Side-chain preferences of a nanobody modelled against a GntR family regulator

The surface covered by the binder was largely helical, mixing small hydrophobic side chains with acidic and basic ones and taking in an adjoining loop. It belonged to a GntR family DNA-binding transcriptional regulator from Alphaproteobacteria, and the binder was a 116-residue nanobody (VHH). All structures and effects on binding were computed, not measured.

Target sequence: MSASRETASHIADSLKSEMLSGDLAPGQRLGEAALAERFSVSRGPIRDALSRLVEIGIAVSVPNVGTRVREFTQSEARELYELRETLEAEAAGLAARRSNQVEKDALVSLTYVSEDRFGPGGQGTDNDFHLELARMSGNGLLLRLLSEQLYPQLMLLRIHSRNATGRLGKALNEHHGICDAVVSGDPELASILMRRHVQNSWKSFCDRMDYAGAAPKTKQGQLT

Starting nanobody: EVQLVESGGGLVQAGGSLRLSCAASGSISSALLIGWYRQAPGKQRVVVASITSSGGAGYSNSVKGRFTISRDNAKNTVYLQMNSLKPEDTAVYYCWLYFFSGASYWGQGTQVTVSS

Modelled complex:
Amino acid sequence: MSASRETASHIADSLKSEMLSGDLAPGQRLGEAALAERFSVSRGPIRDALSRLVEIGIAVSVPNVGTRVREFTQSEARELYELRETLEAEAAGLAARRSNQVEKDALVSLTYVSEDRFGPGGQGTDNDFHLELARMSGNGLLLRLLSEQLYPQLMLLRIHSRNATGRLGKALNEHHGICDAVVSGDPELASILMRRHVQNSWKSFCDRMDYAGAAPKTKQGQLT
Amino acid sequence: EVQLVESGGGLVQAGGSLRLSCAASGSISSALLIGWYRQAPGKQRVVVASITSSGGAGYSNSVKGRFTISRDNAKNTVYLQMNSLKPEDTAVYYCWLYFFSGASYWGQGTQVTVSS
Repeated sequence: MSASRETASHIADSLKSEMLSGDLAPGQRLGEAALAERFSVSRGPIRDALSRLVEIGIAVSVPNVGTRVREFTQSEARELYELRETLEAEAAGLAARRSNQVEKDALVSLTYVSEDRFGPGGQGTDNDFHLELARMSGNGLLLRLLSEQLYPQLMLLRIHSRNATGRLGKALNEHHGICDAVVSGDPELASILMRRHVQNSWKSFCDRMDYAGAAPKTKQGQLT
Repeated sequence: EVQLVESGGGLVQAGGSLRLSCAASGSISSALLIGWYRQAPGKQRVVVASITSSGGAGYSNSVKGRFTISRDNAKNTVYLQMNSLKPEDTAVYYCWLYFFSGASYWGQGTQVTVSS
């Protein structure tokens, strides 16, 4: 990789990490001049880095206005979860069919992690479980699509709903069920359980969006 | 290839503490999962504690609140702090590293014996 491409890659990774940690807020402008000064580079590598973030789907470039951290509409969030549902269910099924015992033991160990902690790149413990399943599927394209596009977008989306994550215990129980199906070598059950897990995650996200929205509309339906 | 050397095992009275260390011959910074397992006499090897690349830690119900796993990537070392030890904690304790590449490594184990 040339020094210029390597520099742009480094800048993109740094900005991605800041976006996925929340240090760069959704909707925040990513100004070329300010970033060039910050990273002590010309504007060329900055434009290249921002272009990569747009390709990943976590930044938006608006002609004659500039680049901003992406903000998801509810429709876009639904589309992301629909695709996640299909791809992750398939990953779980393939993992049940293709994984070896060492990989299965690793998956079991991941289900014992009870903390949803985000690392420097904004990756959480939940993401580690799903990424390992994608790897265990043996489908490199599926892993790349999930890890390089879907999961960065999902993590960014979760920053929008920060204070409403109240299903961690249920999510961990669902991970145990998926893990048991994978370990038992049952592709259909693993796929079904993962699909339901993603559906439950979507329902929880929708509840969080309702509380973060304009007019309150809750499960209790108190005011209409 | 990574080699793992456990240390810190031994004999301790019930209620006491031990700190296990696992020194790796190579970098642990890219490990997806680092775990401590134990095998009591006549039993299967079972997970005790694990810590992920993101720093999330997890514990079996039998040790939650008493044991703490940690990692020091700069020293390529993993620790298991074991407090309030009980006779049922008696086992050979194994360190285990698992990398996102799928590569994994076990230590040779260290004996922990908790007397009444």

Residues are numbered sequentially along each chain, not by an antibody scheme. Initially, the binder's CDR1 lay against target A106, S109, L110, D128 and E132, its CDR2 against V113 and D128, and its CDR3 against V102, E103, A106, L131, E132 and R135. Every swap was made in the binder, and each variant was compared with the parent sequence, the best design up to that point.

Modelling suggested that, upon G102Y in CDR3, the binder lost much of its affinity. The glycine had only grazed target V102 and R135, and the tyrosine variant could not be placed with confidence, leaving no contacts to explain the loss.

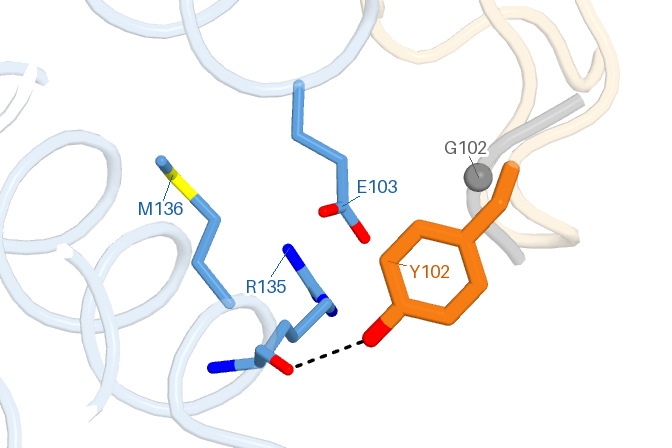
G102Y near target E103, R135 and M136, with the old side chain gray, the new one orange and target residues blue. In every panel, a dashed line is a polar contact in that particular model; the text follows the consensus of the predictions, so the two can differ.

The CDR2 swaps S54W, G58D and Y59I were evaluated together, and the prediction was unfavorable. Binder position 54 exchanged a hydrogen bond to target D128 for packing against V113, R117 and T125. D58 settled against target S109 and Y112, while I59 made no lasting contact. Framework contacts also shifted, with binder V47 leaving target Y112, so the added packing may have come at the expense of the original fit.

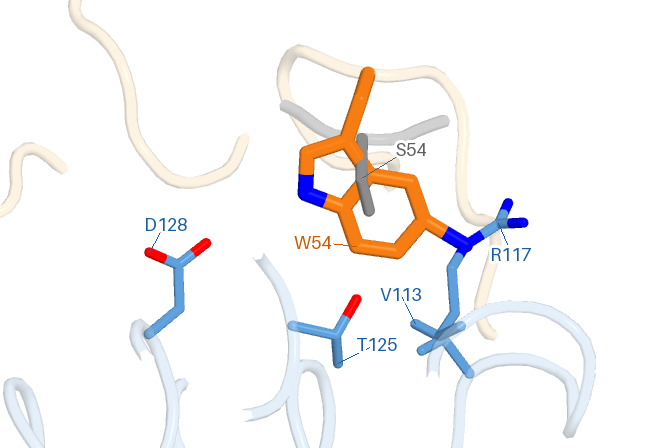
S54W with target V113, R117, T125 and D128, the old binder superimposed on the new pose.

The variant combining S53K in CDR2 with Y98W and F100W in CDR3 was, as modelled, a far weaker binder. S53 had hardly reached target D128, but Y98 had hydrogen-bonded to target E132 and R135, and F100 had rested on L131 and R135. No reliable pose emerged. The larger rings may have fitted poorly, although no swap could be blamed individually.

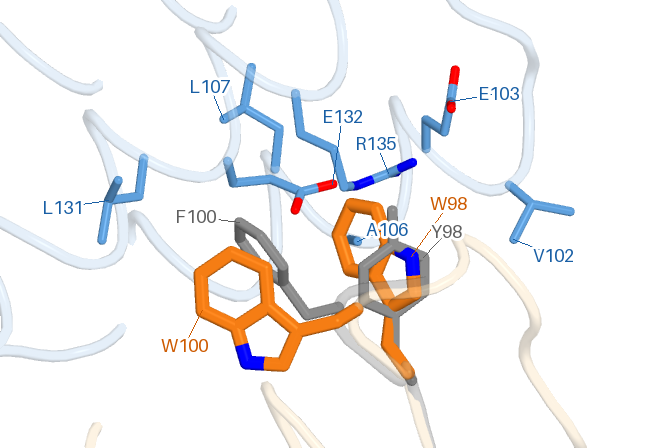
Y98W and F100W, superimposed on the earlier pose, near target V102, A106, L131, E132 and R135.

S54K in CDR2 with G102R in CDR3 was a predicted loss for binding. R102 gained a salt bridge to target E103 and a hydrogen bond to the R135 backbone. K54, despite its complementary charge, gave up the serine's bond to target D128 and only skimmed G124, perhaps because lysine was too long for that spot.

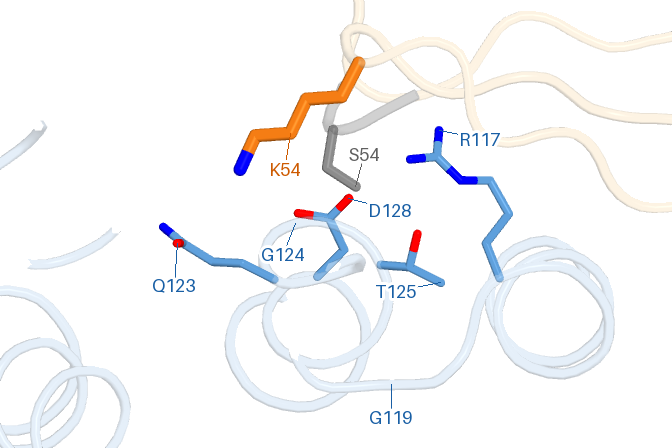
S54K with target R117, Q123, G124, T125 and D128.

Binding was next modelled for G56I in CDR2, and the result was a large loss relative to the parent sequence. Where glycine had made only fleeting contact, isoleucine packed against target V113 and T125, while binder L32 left target E132. The contacts did not account for so large a drop, though a branched residue may restrict a loop that glycine leaves flexible.

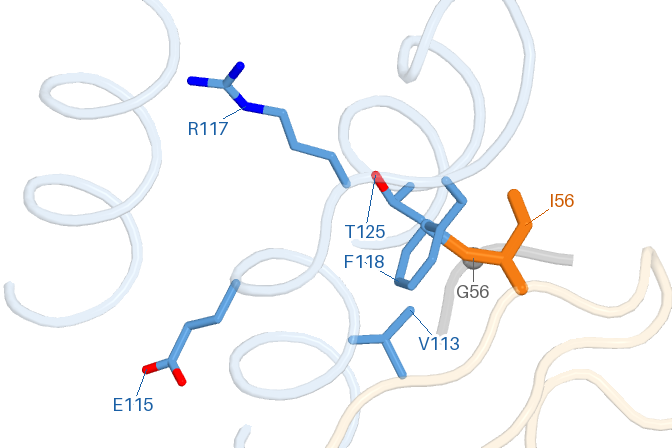
G56I with target V113, E115, R117 and T125.

Modelling suggested that, upon T52R in CDR2, the binder retained its affinity. Threonine had touched target V113 and hydrogen-bonded to D128. Arginine instead packed on target L110 and T125 and bonded to their backbones, but approached the like charge of R117. These gains and costs apparently cancelled, and the swap was not kept.

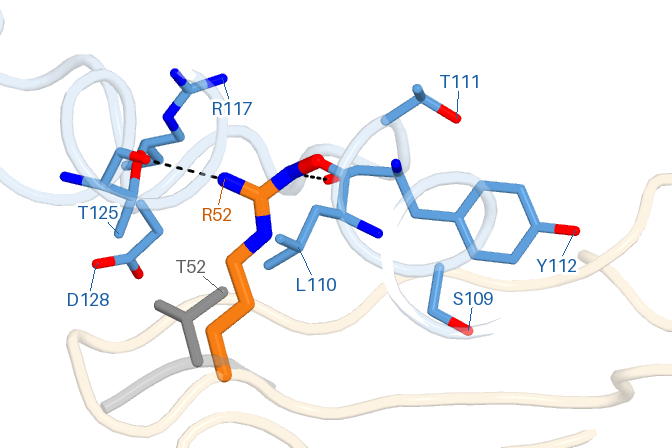
T52R with target L110, R117, T125 and D128.

Y98Q in CDR3 was evaluated alone, and the prediction was strongly unfavorable. Besides its two hydrogen bonds, the tyrosine had packed against target V102, E103, A106 and E132. The glutamine variant had no dependable pose, suggesting that a flexible polar side chain could not stand in for the ring.

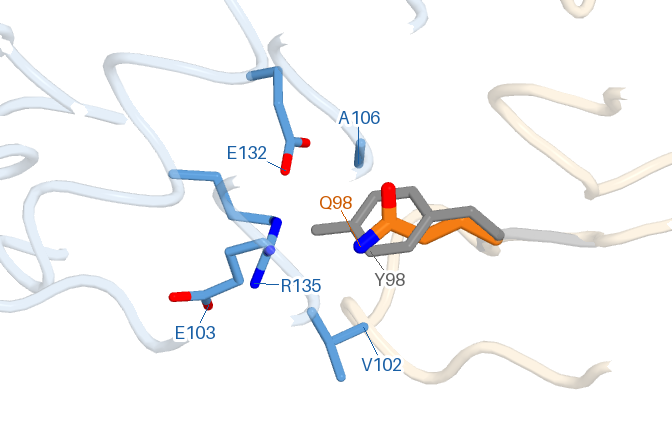
Y98Q, superimposed on the earlier pose, near target V102, E103, A106, E132 and R135.

The variant carrying S54G in CDR2 and Y98R in CDR3 appeared in the model to bind far more weakly. It too lacked a confident pose. Glycine removed the hydroxyl that had bonded to target D128, and arginine replaced the ring with a positive charge that might be repelled by target R135.

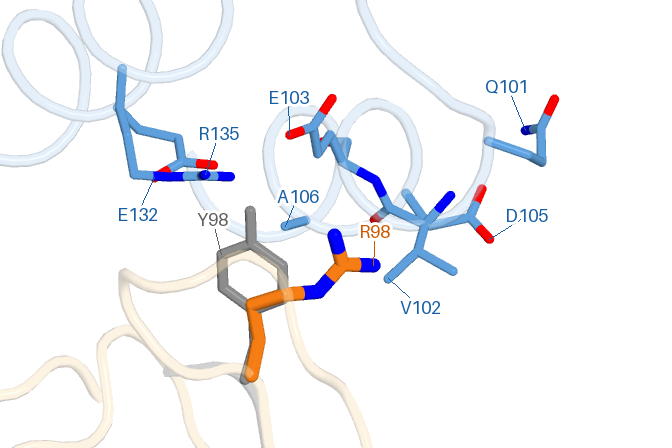
Y98R, superimposed on the earlier pose, near target V102, E103, E132 and R135.

T52I with G56I, both in CDR2, was a computed loss for binding. I52 kept the contact with target V113 but could not hydrogen-bond to D128, and I56 packed on target V113 and E115. Since G56I had been harmful alone, the loss could not be assigned to T52I.

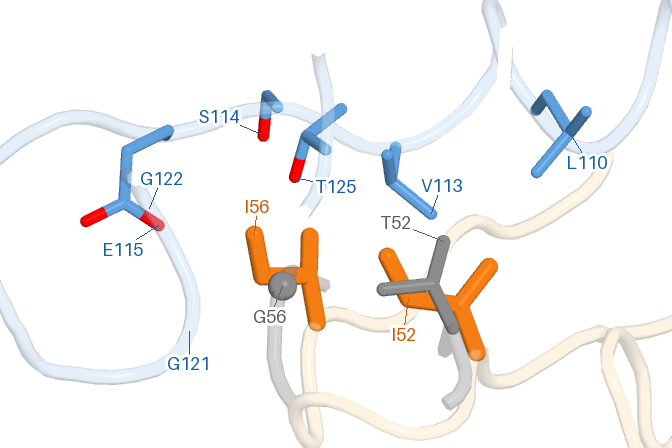
T52I and G56I with target L110, V113, E115 and T125.

Binding was modelled for Y98F in CDR3, and the result fell far below the parent sequence. Phenylalanine still packed on target V102, A106 and E132, but the E103 contact and the hydrogen bonds to E132 and R135 disappeared. As the two residues differ only by a hydroxyl, that group seemed essential to seating the ring between these charges.

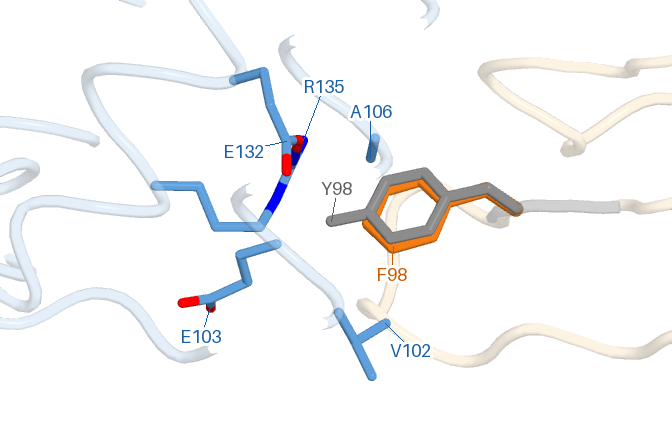
Y98F with target V102, E103, A106, E132 and R135.

Modelling suggested that, upon L32Y in CDR1 and S50I in CDR2, the binder gained affinity. Leucine had simply rested on target D128 and E132, whereas tyrosine hydrogen-bonded to the backbone of both and also reached L131. I50 packed against target S109, which serine had scarcely touched, although binder L33 and Y37 lost their contacts there. Either swap might have tightened the fit, and both entered the parent sequence.

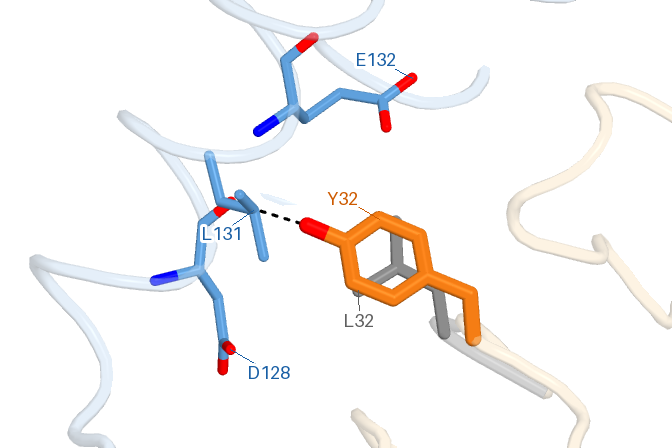
L32Y with target D128, L131 and E132.

G56I in CDR2 was evaluated again in this new background, and the prediction was unfavorable. Isoleucine added packing against target V113, G124 and T125, but binder Y32 lost its bond to the target E132 backbone, and T52 and F100 each lost a packing contact. Bulk here seemed to disturb the interface elsewhere.

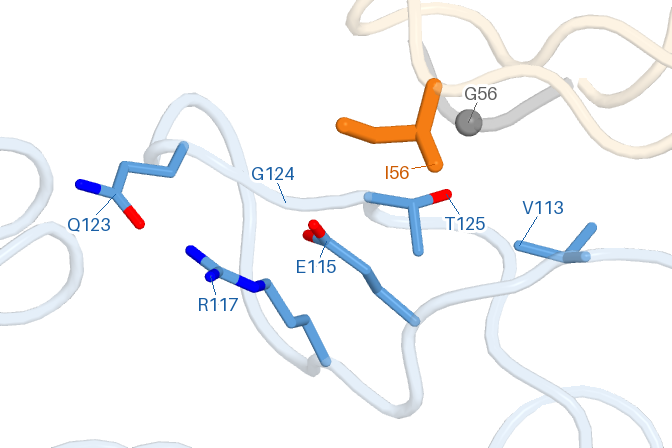
G56I with target V113, R117, G124 and T125.

The variant with S54R and G56P in CDR2 and Y98F in CDR3 was modelled as a much weaker binder. No trustworthy pose was found. It lacked the hydroxyls that had bonded to target D128, E132 and R135, and proline would stiffen CDR2. Given its earlier effect, Y98F alone may have been enough.

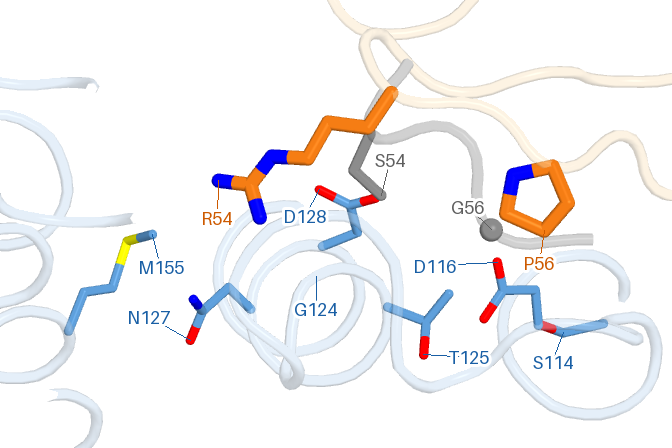
S54R and G56P near target S114, G124, T125 and D128.

L33I in CDR1 was a predicted gain for binding. Both isomers packed against target A106 and L110, and the only other change was that binder S54 left target Q123. The contacts thus offered no explanation, though isoleucine's branching may better match this small hydrophobic patch. The swap joined the parent sequence.

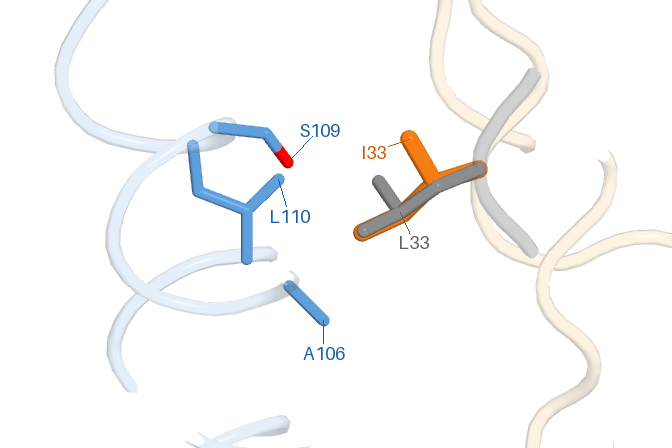
L33I with target A106, S109 and L110.

Binding was modelled for I34V in CDR1, G56I in CDR2 and G102Y in CDR3 together, and the result was parity with the parent sequence. Position 34 made no steady target contact before or after, and I56 lay on target G124 and T125. Y102 now packed on target E103 and R135 and bonded to the R135 backbone, while binder F100 lost its packing there. Y102 may have offset a cost from I56, but none of the swaps was retained.

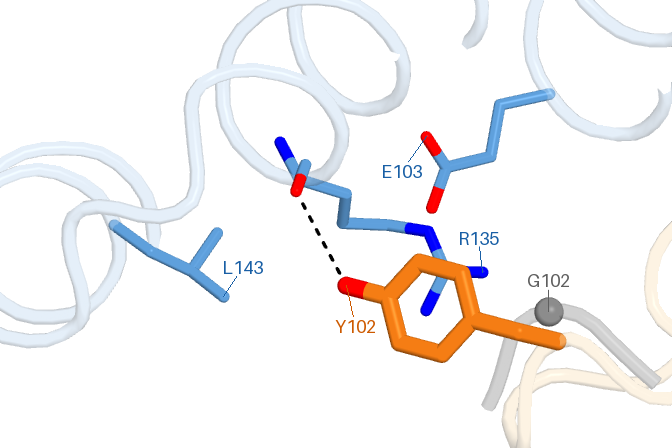
G102Y with target E103, R135 and L143.

Modelling suggested that, upon S30D and Y32R in CDR1 and G102Y in CDR3, the binder gained affinity. Position 30 had no stable target contact as either residue. R32 kept the bond to the target D128 backbone, lost that to E132, and formed salt bridges with both acids, which plausibly outweighed its proximity to target R135. Y102 again engaged target E103 and R135. All three swaps were kept, their separate contributions unresolved.

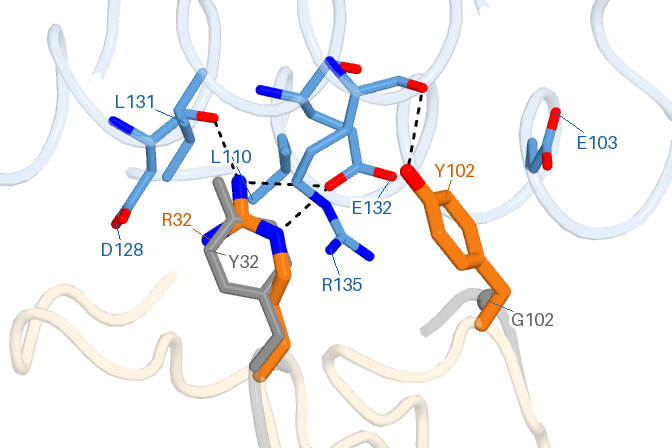
Y32R and G102Y with target E103, D128, L131, E132 and R135.

This variant was the best overall, with a confidently modelled interface and predicted binding far stronger than at the start. It differed from the starting nanobody by S30D, L32R, L33I, S50I and G102Y.

Final nanobody: EVQLVESGGGLVQAGGSLRLSCAASGSISDARIIGWYRQAPGKQRVVVAIITSSGGAGYSNSVKGRFTISRDNAKNTVYLQMNSLKPEDTAVYYCWLYFFSYASYWGQGTQVTVSS

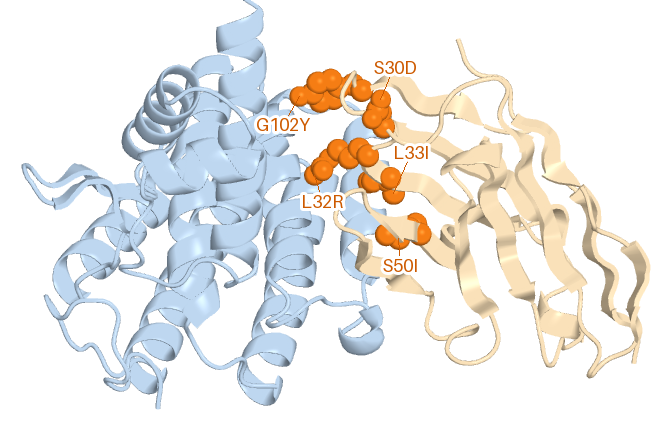
The whole final complex, with the target pale blue, the binder pale orange and side chains that differ from the start as orange spheres.

Against this target, the predictions favored tyrosine at binder position 98 most clearly, with its ring on target V102 and A106 and its hydroxyl bonding to E132. They also favored isoleucine at 33 against target A106 and L110. In combination with other swaps, they favored a long hydrogen-bond donor at 32, with arginine bridging target D128 and E132, and a hydrophobic residue at 50 against S109. Tyrosine at 102, on target E103 and R135, suited only the later backgrounds. Binder T52 and S54 supplied small hydroxyls for target D128, though 52 tolerated arginine and 54 was never changed alone. The predictions argued against replacing Y98, even with phenylalanine, and against isoleucine in place of G56, where extra packing never produced a better design.